The target is a glutaredoxin-like protein from Agaricomycetes.

Target sequence: MGLTLVMAARIPRIPRFTLFSGPNCSLCDIAKGELAKVRKTRSFQLDTINIQDKGQEQWKKKYVYWIPALHLEGKEIAKGRWDAQTVMTALAEWDKKNEQPPAPGTPPTTPQA

Starting antibody Fv, numbered sequentially along each chain: VH: EVQLQQSGAELVKPGASVKLSCTASGFSVKSHIIHWVKQRPEQGLEWIGRIYHALGATKYDPKFQGKATITADTSSNTAYLQLSSLTSEDTAVYYCARGTQIDYWGQGTTLTVSS VL: DIVLTQSQKFMSTSVGDRVSVTCKASQNVDNNLAWYQQKPGQSPKALIYSASKRESGVPDRFTGSGSGTDFTLTISNVQSEDLAEYFCQQENDDGATFGGGTKLEIK

Folding the sequences together gives this model.
Amino acid sequence: MGLTLVMAARIPRIPRFTLFSGPNCSLCDIAKGELAKVRKTRSFQLDTINIQDKGQEQWKKKYVYWIPALHLEGKEIAKGRWDAQTVMTALAEWDKKNEQPPAPGTPPTTPQA
Amino acid sequence: EVQLQQSGAELVKPGASVKLSCTASGFSVKSHIIHWVKQRPEQGLEWIGRIYHALGATKYDPKFQGKATITADTSSNTAYLQLSSLTSEDTAVYYCARGTQIDYWGQGTTLTVSS
Amino acid sequence: DIVLTQSQKFMSTSVGDRVSVTCKASQNVDNNLAWYQQKPGQSPKALIYSASKRESGVPDRFTGSGSGTDFTLTISNVQSEDLAEYFCQQENDDGATFGGGTKLEIK
Repeated sequence: MGLTLVMAARIPRIPRFTLFSGPNCSLCDIAKGELAKVRKTRSFQLDTINIQDKGQEQWKKKYVYWIPALHLEGKEIAKGRWDAQTVMTALAEWDKKNEQPPAPGTPPTTPQA
Repeated sequence: EVQLQQSGAELVKPGASVKLSCTASGFSVKSHIIHWVKQRPEQGLEWIGRIYHALGATKYDPKFQGKATITADTSSNTAYLQLSSLTSEDTAVYYCARGTQIDYWGQGTTLTVSS
Repeated sequence: DIVLTQSQKFMSTSVGDRVSVTCKASQNVDNNLAWYQQKPGQSPKALIYSASKRESGVPDRFTGSGSGTDFTLTISNVQSEDLAEYFCQQENDDGATFGGGTKLEIK
């Protein structure tokens, strides 16, 4: 039974991205393609917010000139022009922080206004 | 190929208004940010404002509020800069430019305001 | 307003040299800094975006570096066609500002 079996049973935490997007956005289409490149080598969850949607006015105010914008676990890591390397760098930094487990009861992060 | 073609040089009198144009090829003006920038030899480059037409958003430097009006027409794929109440301080080369972190510049339009 | 200072207005160099153009921001701009080249009689041309990313078609001898407040455009193996004025630019929610420019002369 050893230590190896216990470690193998641990489920790694899946990172969650939020993509802030909008209609008629050529850079947003490019960014979706870059995220698809990252997904070939790394699993993640992806939520997309259309900043033009009802209820998203705070994000439109923040990002109207910056879409596509990308959050990793509620923290902005990129806006405007970015690529797969930008995303991979942010994931490497997030992986280093998550070598230590989060404190008990820490809620999932959501994008901040 | 991405291009921004600007209208020709203008010679205008003080107090008049002028409307400069910037026609896009290879992309739609409605789906990119278009900036306008003023250049004078002693003052360098000054940002006037930007428009993101598809999102109905326009932003101006406070220095140009009331002086400049930025619009776009999707049917002609053209952005415009209107300057009002012209003075000699408005004599400059005006550029349109595309993008968040600008990647293309137009060729510039020389405006001369002279009595 | 964020002020961008290019402390050297003029620089002189020779073909084959390495030159560095600096740009200092009055407050943190993260990596939201771009570099433009303007040759005599021409419009600006984009070189670098996001502090260090080269625009398509820009030769490898142009390198951007820095973050926060201190930024550098380095031109290695300077060529005669690099005779130009170089501008930094930042963009934020309030708009954009430009550095005063650095004119590079080639002996």

All structures here, and all judgments of whether an edit strengthens, weakens or preserves binding, are computed rather than measured.

What does VL p.Lys53Arg, in CDR-L2, do to the starting design? Computed binding stays about the same. Like lysine, arginine forms a salt bridge with target Asp83 and a hydrogen bond to target Thr86, so either long, positive side chain seems to serve. The starting sequence remains the working design.

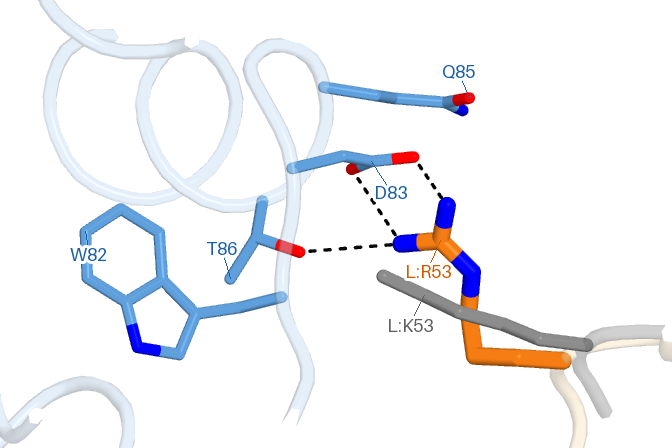
VL p.Lys53Arg near target Asp83 and Thr86, with the old side chain gray, the new one orange and target residues blue. Each close-up shows one of several predicted models, with close polar atoms joined by dashes; some don't hold up in repeat predictions, and the text doesn't count them.

How does VH p.Leu55Phe + VL p.Asp30Glu fare? The pair brings a predicted gain and enters the working design. In CDR-H2, leucine lay against target Pro23, Gln52 and Val64. Phenylalanine gives up Pro23 but adds Gly22, Ile51, Lys60 and Ile67, suggesting that the broad ring fills this partly hydrophobic site better. In CDR-L1, where aspartate had no steady contact, glutamate approaches the like charge of target Glu76. The ring is the likelier contributor, though the edits are not tested apart.

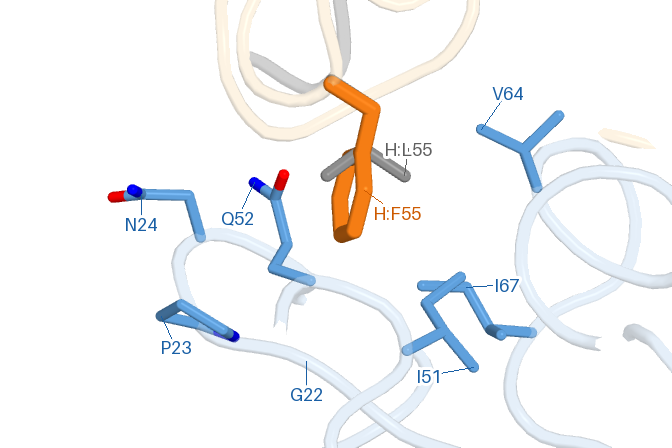
VH p.Leu55Phe among target Gly22, Pro23, Ile51, Gln52, Val64 and Ile67.

What happens with VH p.Arg50Lys + p.Tyr52Ile, both in CDR-H2? Computed binding drops sharply, and the pair is discarded. Both new residues still touch target Tyr65, but isoleucine lacks tyrosine's hydrogen bond to the target's Asn24 backbone and its contact with Ile67. VH Lys30 and Ala54 also lose target Asn24. The smaller side chains may support this region poorly, though the blame cannot be divided.

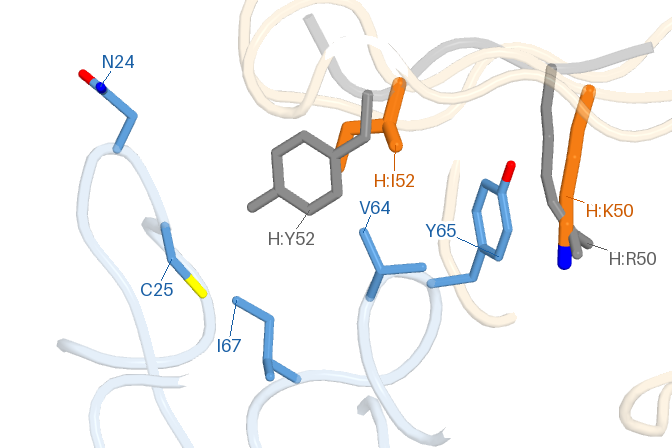
VH p.Arg50Lys + p.Tyr52Ile beside target Asn24, Tyr65 and Ile67.

What is the effect of VL p.Glu91Tyr in CDR-L3? The modelled interaction gets weaker, so glutamate stays. Tyrosine still rests against target Trp66, and its backbone gains a hydrogen bond to target Lys79. However, VL Asn32 and Asp93 lose their contacts with that tryptophan, as though the bulky ring disturbs its neighbors.

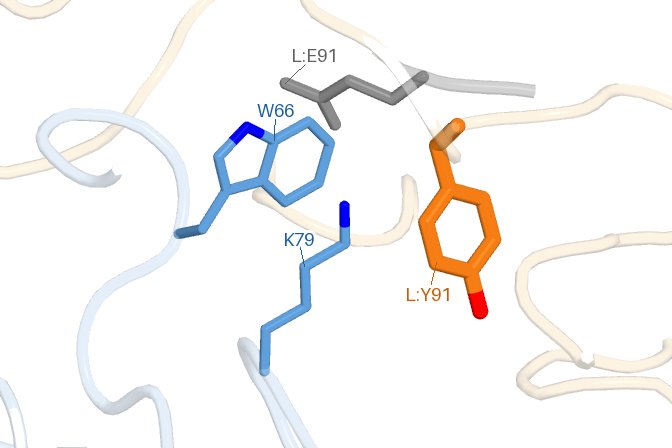
VL p.Glu91Tyr with target Trp66 and Lys79.

How does the calculation judge VH p.Ala54Asn in CDR-H2? It is disfavored and set aside. Where alanine simply sat against target Asn24, asparagine hydrogen-bonds to that residue and to the target's Pro23 backbone. Meanwhile, VH Lys30, Ser31 and Tyr52 lose their contacts with Asn24. New hydrogen bonds can apparently cost more than they bring when they displace an existing arrangement.

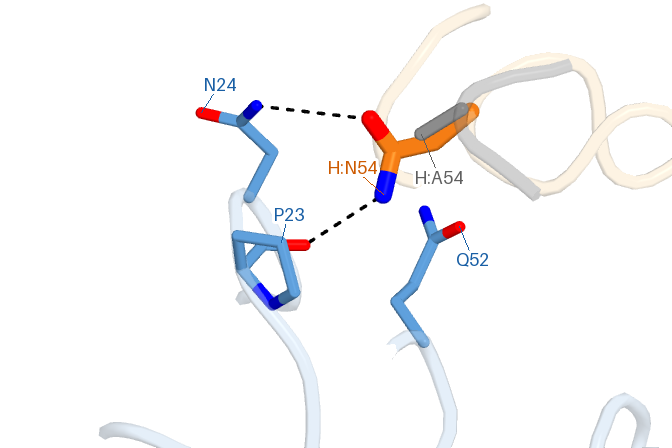
VH p.Ala54Asn with target Pro23, Asn24 and Gln52.

What comes of VL p.Asp93Asn in CDR-L3? Computed binding goes up, and the edit is carried forward. Aspartate hydrogen-bonded to target Trp66, while asparagine bonds to the backbone of target Lys62. An amide can donate a hydrogen to a backbone carbonyl, which a charged carboxylate cannot, and this may explain the gain. Elsewhere, VL Glu30 gains a salt bridge with target Lys79 and VH Phe55 reaches target Cys25, although VH Tyr52 loses target Asn24 and Tyr65.

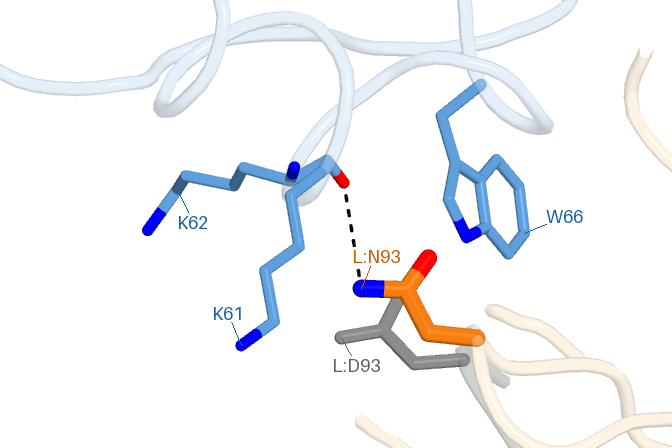
VL p.Asp93Asn near target Lys61, Lys62 and Trp66.

Where does VH p.Ile33Phe, in CDR-H1, lead? The prediction hardly moves, and isoleucine is retained. Both hydrophobic side chains lie against target Tyr65. Nearby changes seem to cancel: VH Phe55, for example, trades target Cys25 for Pro23.

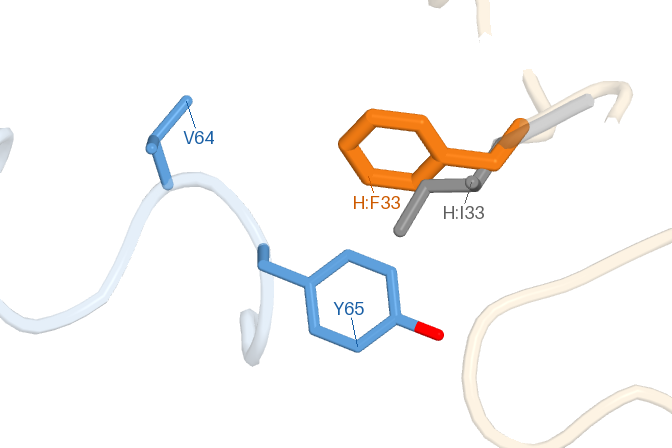
VH p.Ile33Phe beside target Val64 and Tyr65.

What about VH p.Phe55Asp in CDR-H2? The result is a large predicted loss, so phenylalanine stays. Aspartate touches target Val64 and hydrogen-bonds to target Tyr65, but the ring's contacts with Gly22, Cys25, Ile51, Gln52 and Ile67 vanish, along with the backbone bond to Lys60. The binder also shifts on the target. A short, charged group probably cannot fill a site that suited leucine and phenylalanine.

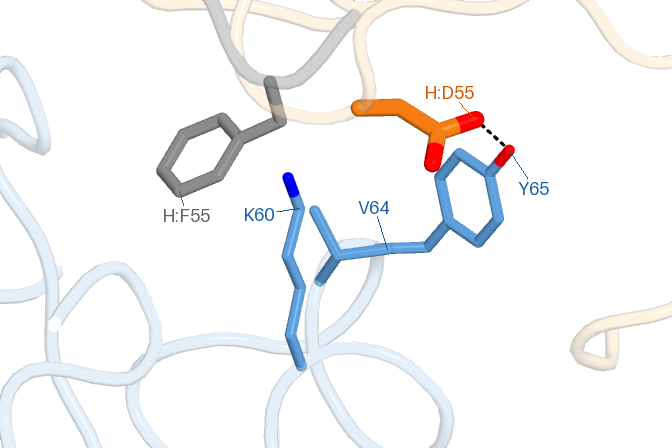
VH p.Phe55Asp near target Lys60, Val64 and Tyr65, with the old binder laid onto the new pose.

How does VH p.Lys30Tyr, in CDR-H1, turn out? Computed binding goes down, and the edit is dropped. Tyrosine meets target Asn24 just as lysine did. VH Ser31 gains a hydrogen bond to target Ser26, while VH Ala54 loses Asn24. The ring may crowd this loop, but the contacts give no clear explanation.

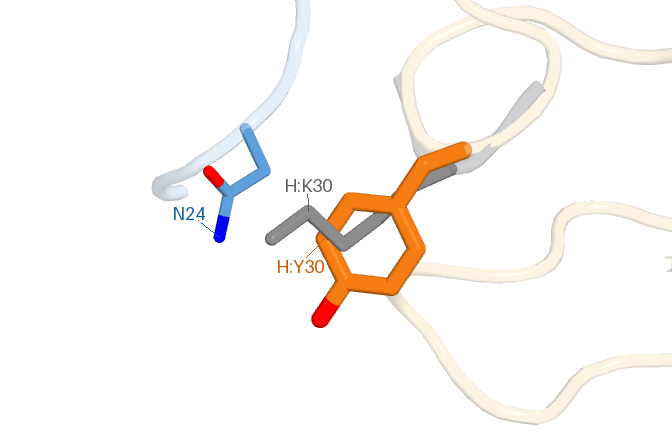
VH p.Lys30Tyr next to target Asn24.

What follows from VH p.His32Tyr + p.Gln101Gly? The modelled interaction gets stronger, and both edits join the working design. In CDR-H1, histidine touched target Ser26, and the longer tyrosine also reaches Leu27 in the same helix. In CDR-H3, glycine keeps glutamine's backbone hydrogen bond to target Arg81, and neighboring VH Thr100 adds another. Wider helix coverage or a more flexible loop could be responsible, since this step does not separate them.

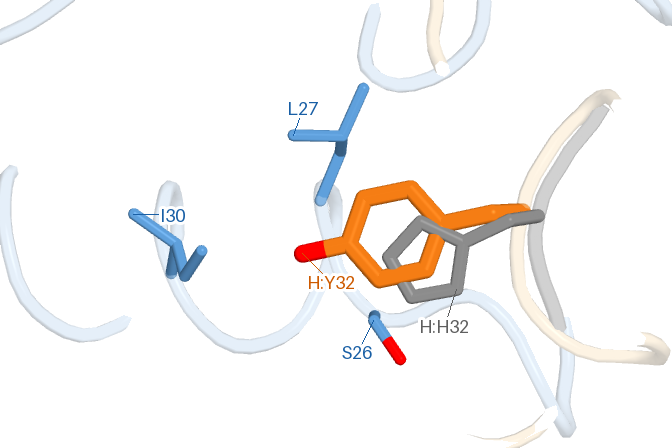
VH p.His32Tyr against target Ser26, Leu27 and Ile30.

What does VH p.Lys30Thr do in CDR-H1? Computed binding is essentially unchanged, and the working design keeps lysine. Threonine only grazes target Asn24, which suggests that neither lysine's charge nor its closer contact contributes much.

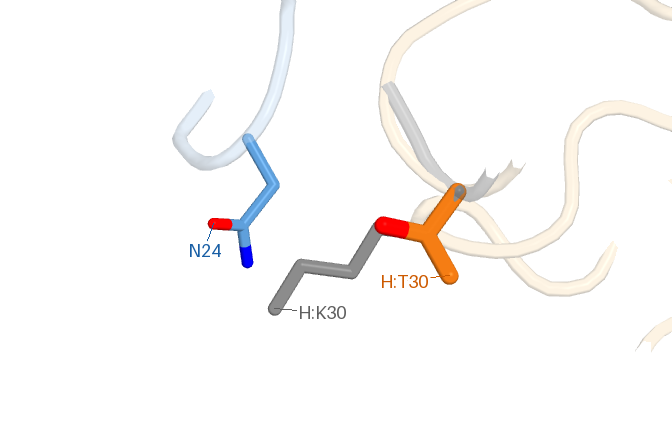
VH p.Lys30Thr near target Asn24.

How is VH p.Tyr32Lys + VL p.Tyr49Ser judged? It is strongly disfavored by the calculation and is not kept. Lysine retains target Ser26 but loses Leu27. Serine, in the VL framework, scarcely reaches target Arg81, against which tyrosine had rested, and VL Lys53 loses its bond to target Thr86. Removing either aromatic surface could account for the drop.

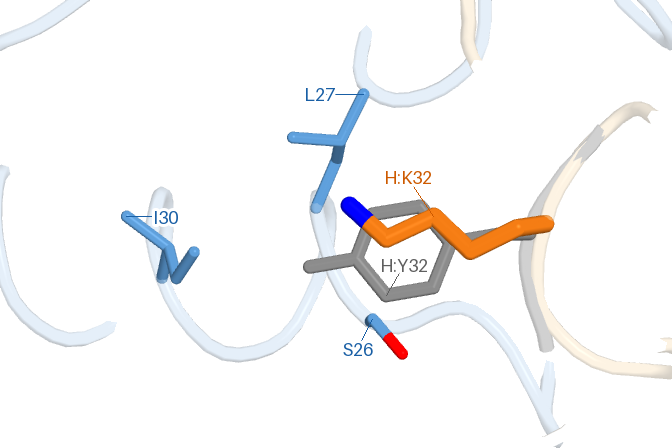
VH p.Tyr32Lys with target Ser26, Leu27 and Ile30.

What happens in CDR-H2 with VH p.Arg50Glu + p.Tyr52Ile? The predicted loss is large, and the pair is abandoned. Arginine lay against target Tyr65 and tyrosine against target Ile67, but the new complex is too uncertain for its contacts to be read. Both pairs containing VH Ile52 fare badly, which casts suspicion on it, yet both also remove VH Arg50.

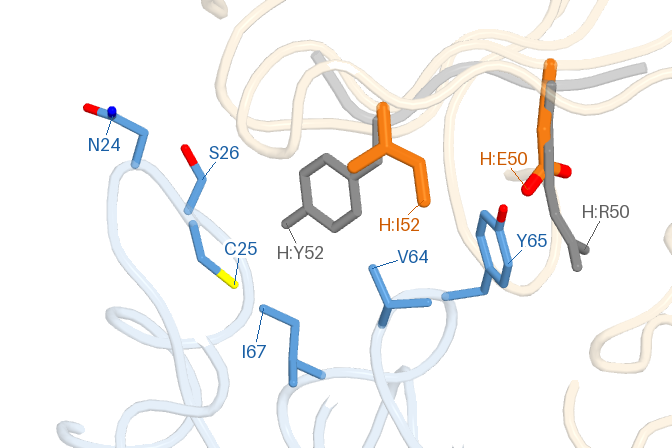
VH p.Arg50Glu + p.Tyr52Ile, drawn with target Asn24, Tyr65 and Ile67.

Where does VH p.Lys30Leu + p.Thr58Ala leave the design? The modelled interaction weakens, so neither edit is adopted. Leucine preserves the contact with target Asn24. In CDR-H2, alanine loses the backbone hydrogen bond that threonine made to target Tyr65, and VH Phe55 slips away from target Gly22 and Cys25. Threonine's branched side chain may help hold the loop in shape, though leucine could share the blame.

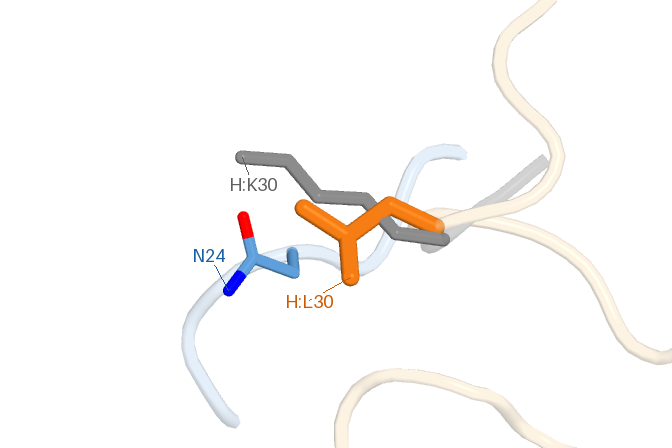
VH p.Lys30Leu beside target Asn24.

And VH p.Lys30Ile + p.Thr58Ile, at the same positions? Computed binding holds level, leaving the working design as it is. VH Ile30 touches target Asn24, and VH Ile58 keeps the backbone bond to target Tyr65. Isoleucine, like threonine, branches at its beta carbon, so shape may matter more than the hydroxyl at VH position 58.

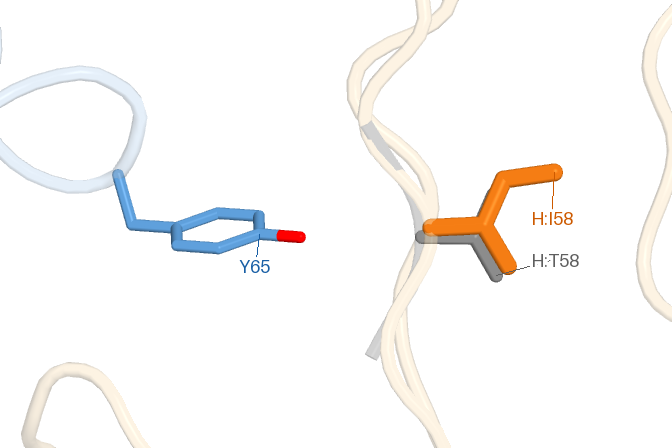
VH p.Thr58Ile next to target Tyr65.

What results from VH p.Tyr32Gln + VL p.Lys53Gln? There is a predicted loss, and the earlier residues stay. VH Gln32 reaches target Ser26 but not Leu27. Neutral VL Gln53 gives up both the salt bridge to target Asp83 and the hydrogen bond to target Thr86, which lysine and arginine each supplied. Either change could be costly.

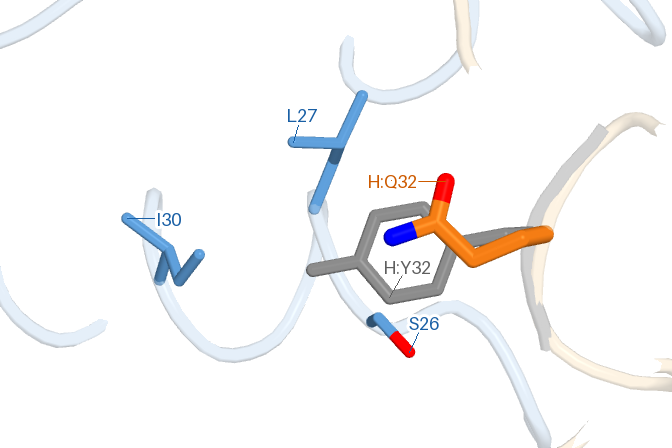
VH p.Tyr32Gln with target Ser26, Leu27 and Ile30.

How does VL p.Asn92Ile fare in CDR-L3? Computed binding falls, so asparagine remains. Both side chains only brush target Trp66, and the local contacts do not explain the result. The effect may be indirect, as VH Phe55 loses target Cys25 and its backbone bond to target Lys60.

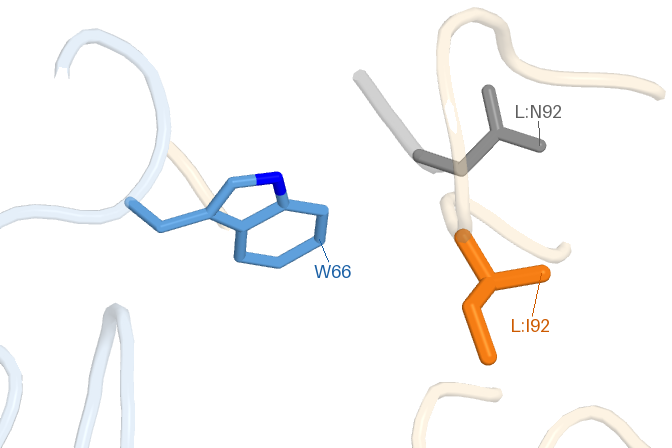
VL p.Asn92Ile near target Trp66.

The best design overall carries VH p.His32Tyr + p.Leu55Phe + p.Gln101Gly and VL p.Asp30Glu + p.Asp93Asn. Its predicted binding is far stronger than that of the start, and its interface is modelled with confidence.

Final sequence: VH: EVQLQQSGAELVKPGASVKLSCTASGFSVKSYIIHWVKQRPEQGLEWIGRIYHAFGATKYDPKFQGKATITADTSSNTAYLQLSSLTSEDTAVYYCARGTGIDYWGQGTTLTVSS VL: DIVLTQSQKFMSTSVGDRVSVTCKASQNVENNLAWYQQKPGQSPKALIYSASKRESGVPDRFTGSGSGTDFTLTISNVQSEDLAEYFCQQENNDGATFGGGTKLEIK

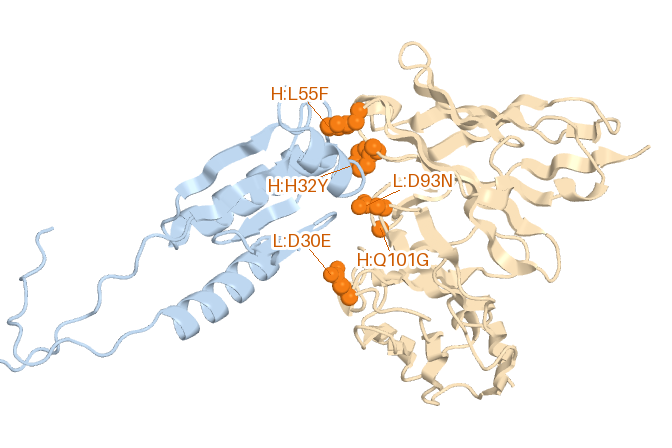
The whole final complex, with the target pale blue, the binder pale orange and the side chains that differ from the start as orange spheres.

What, then, does this target want from a binder? The predictions favor a large hydrophobic side chain at VH 55, where phenylalanine lies among target Ile51, Val64 and Ile67. They favor keeping VH Arg50 and Tyr52 together against target Tyr65 and Ile67, with isoleucine or phenylalanine at VH 33 and a beta-branched residue at VH 58. Along the target's Asn24 to Leu27 stretch, they favor a small VH Ala54 and an aromatic VH Tyr32, the latter introduced together with VH Gly101. VH 30 accepts lysine, threonine or isoleucine.

Around target Trp66, the calculations prefer VL Glu91, Asn92 and the neutral amide of Asn93, which in the final model bonds to both Trp66 and the target's Lys62 backbone. They also support lysine or arginine at VL 53, facing target Asp83, and keeping VL Tyr49 against target Arg81.

The edits to avoid, by these predictions, are aspartate at VH 55, asparagine at VH 54, tyrosine at VH 30 or VL 91, isoleucine at VL 92, and combinations that remove the tyrosines at VH 32, VH 52 or VL 49. An added hydrogen bond is no guarantee of a predicted gain when neighboring residues lose their hold on the target.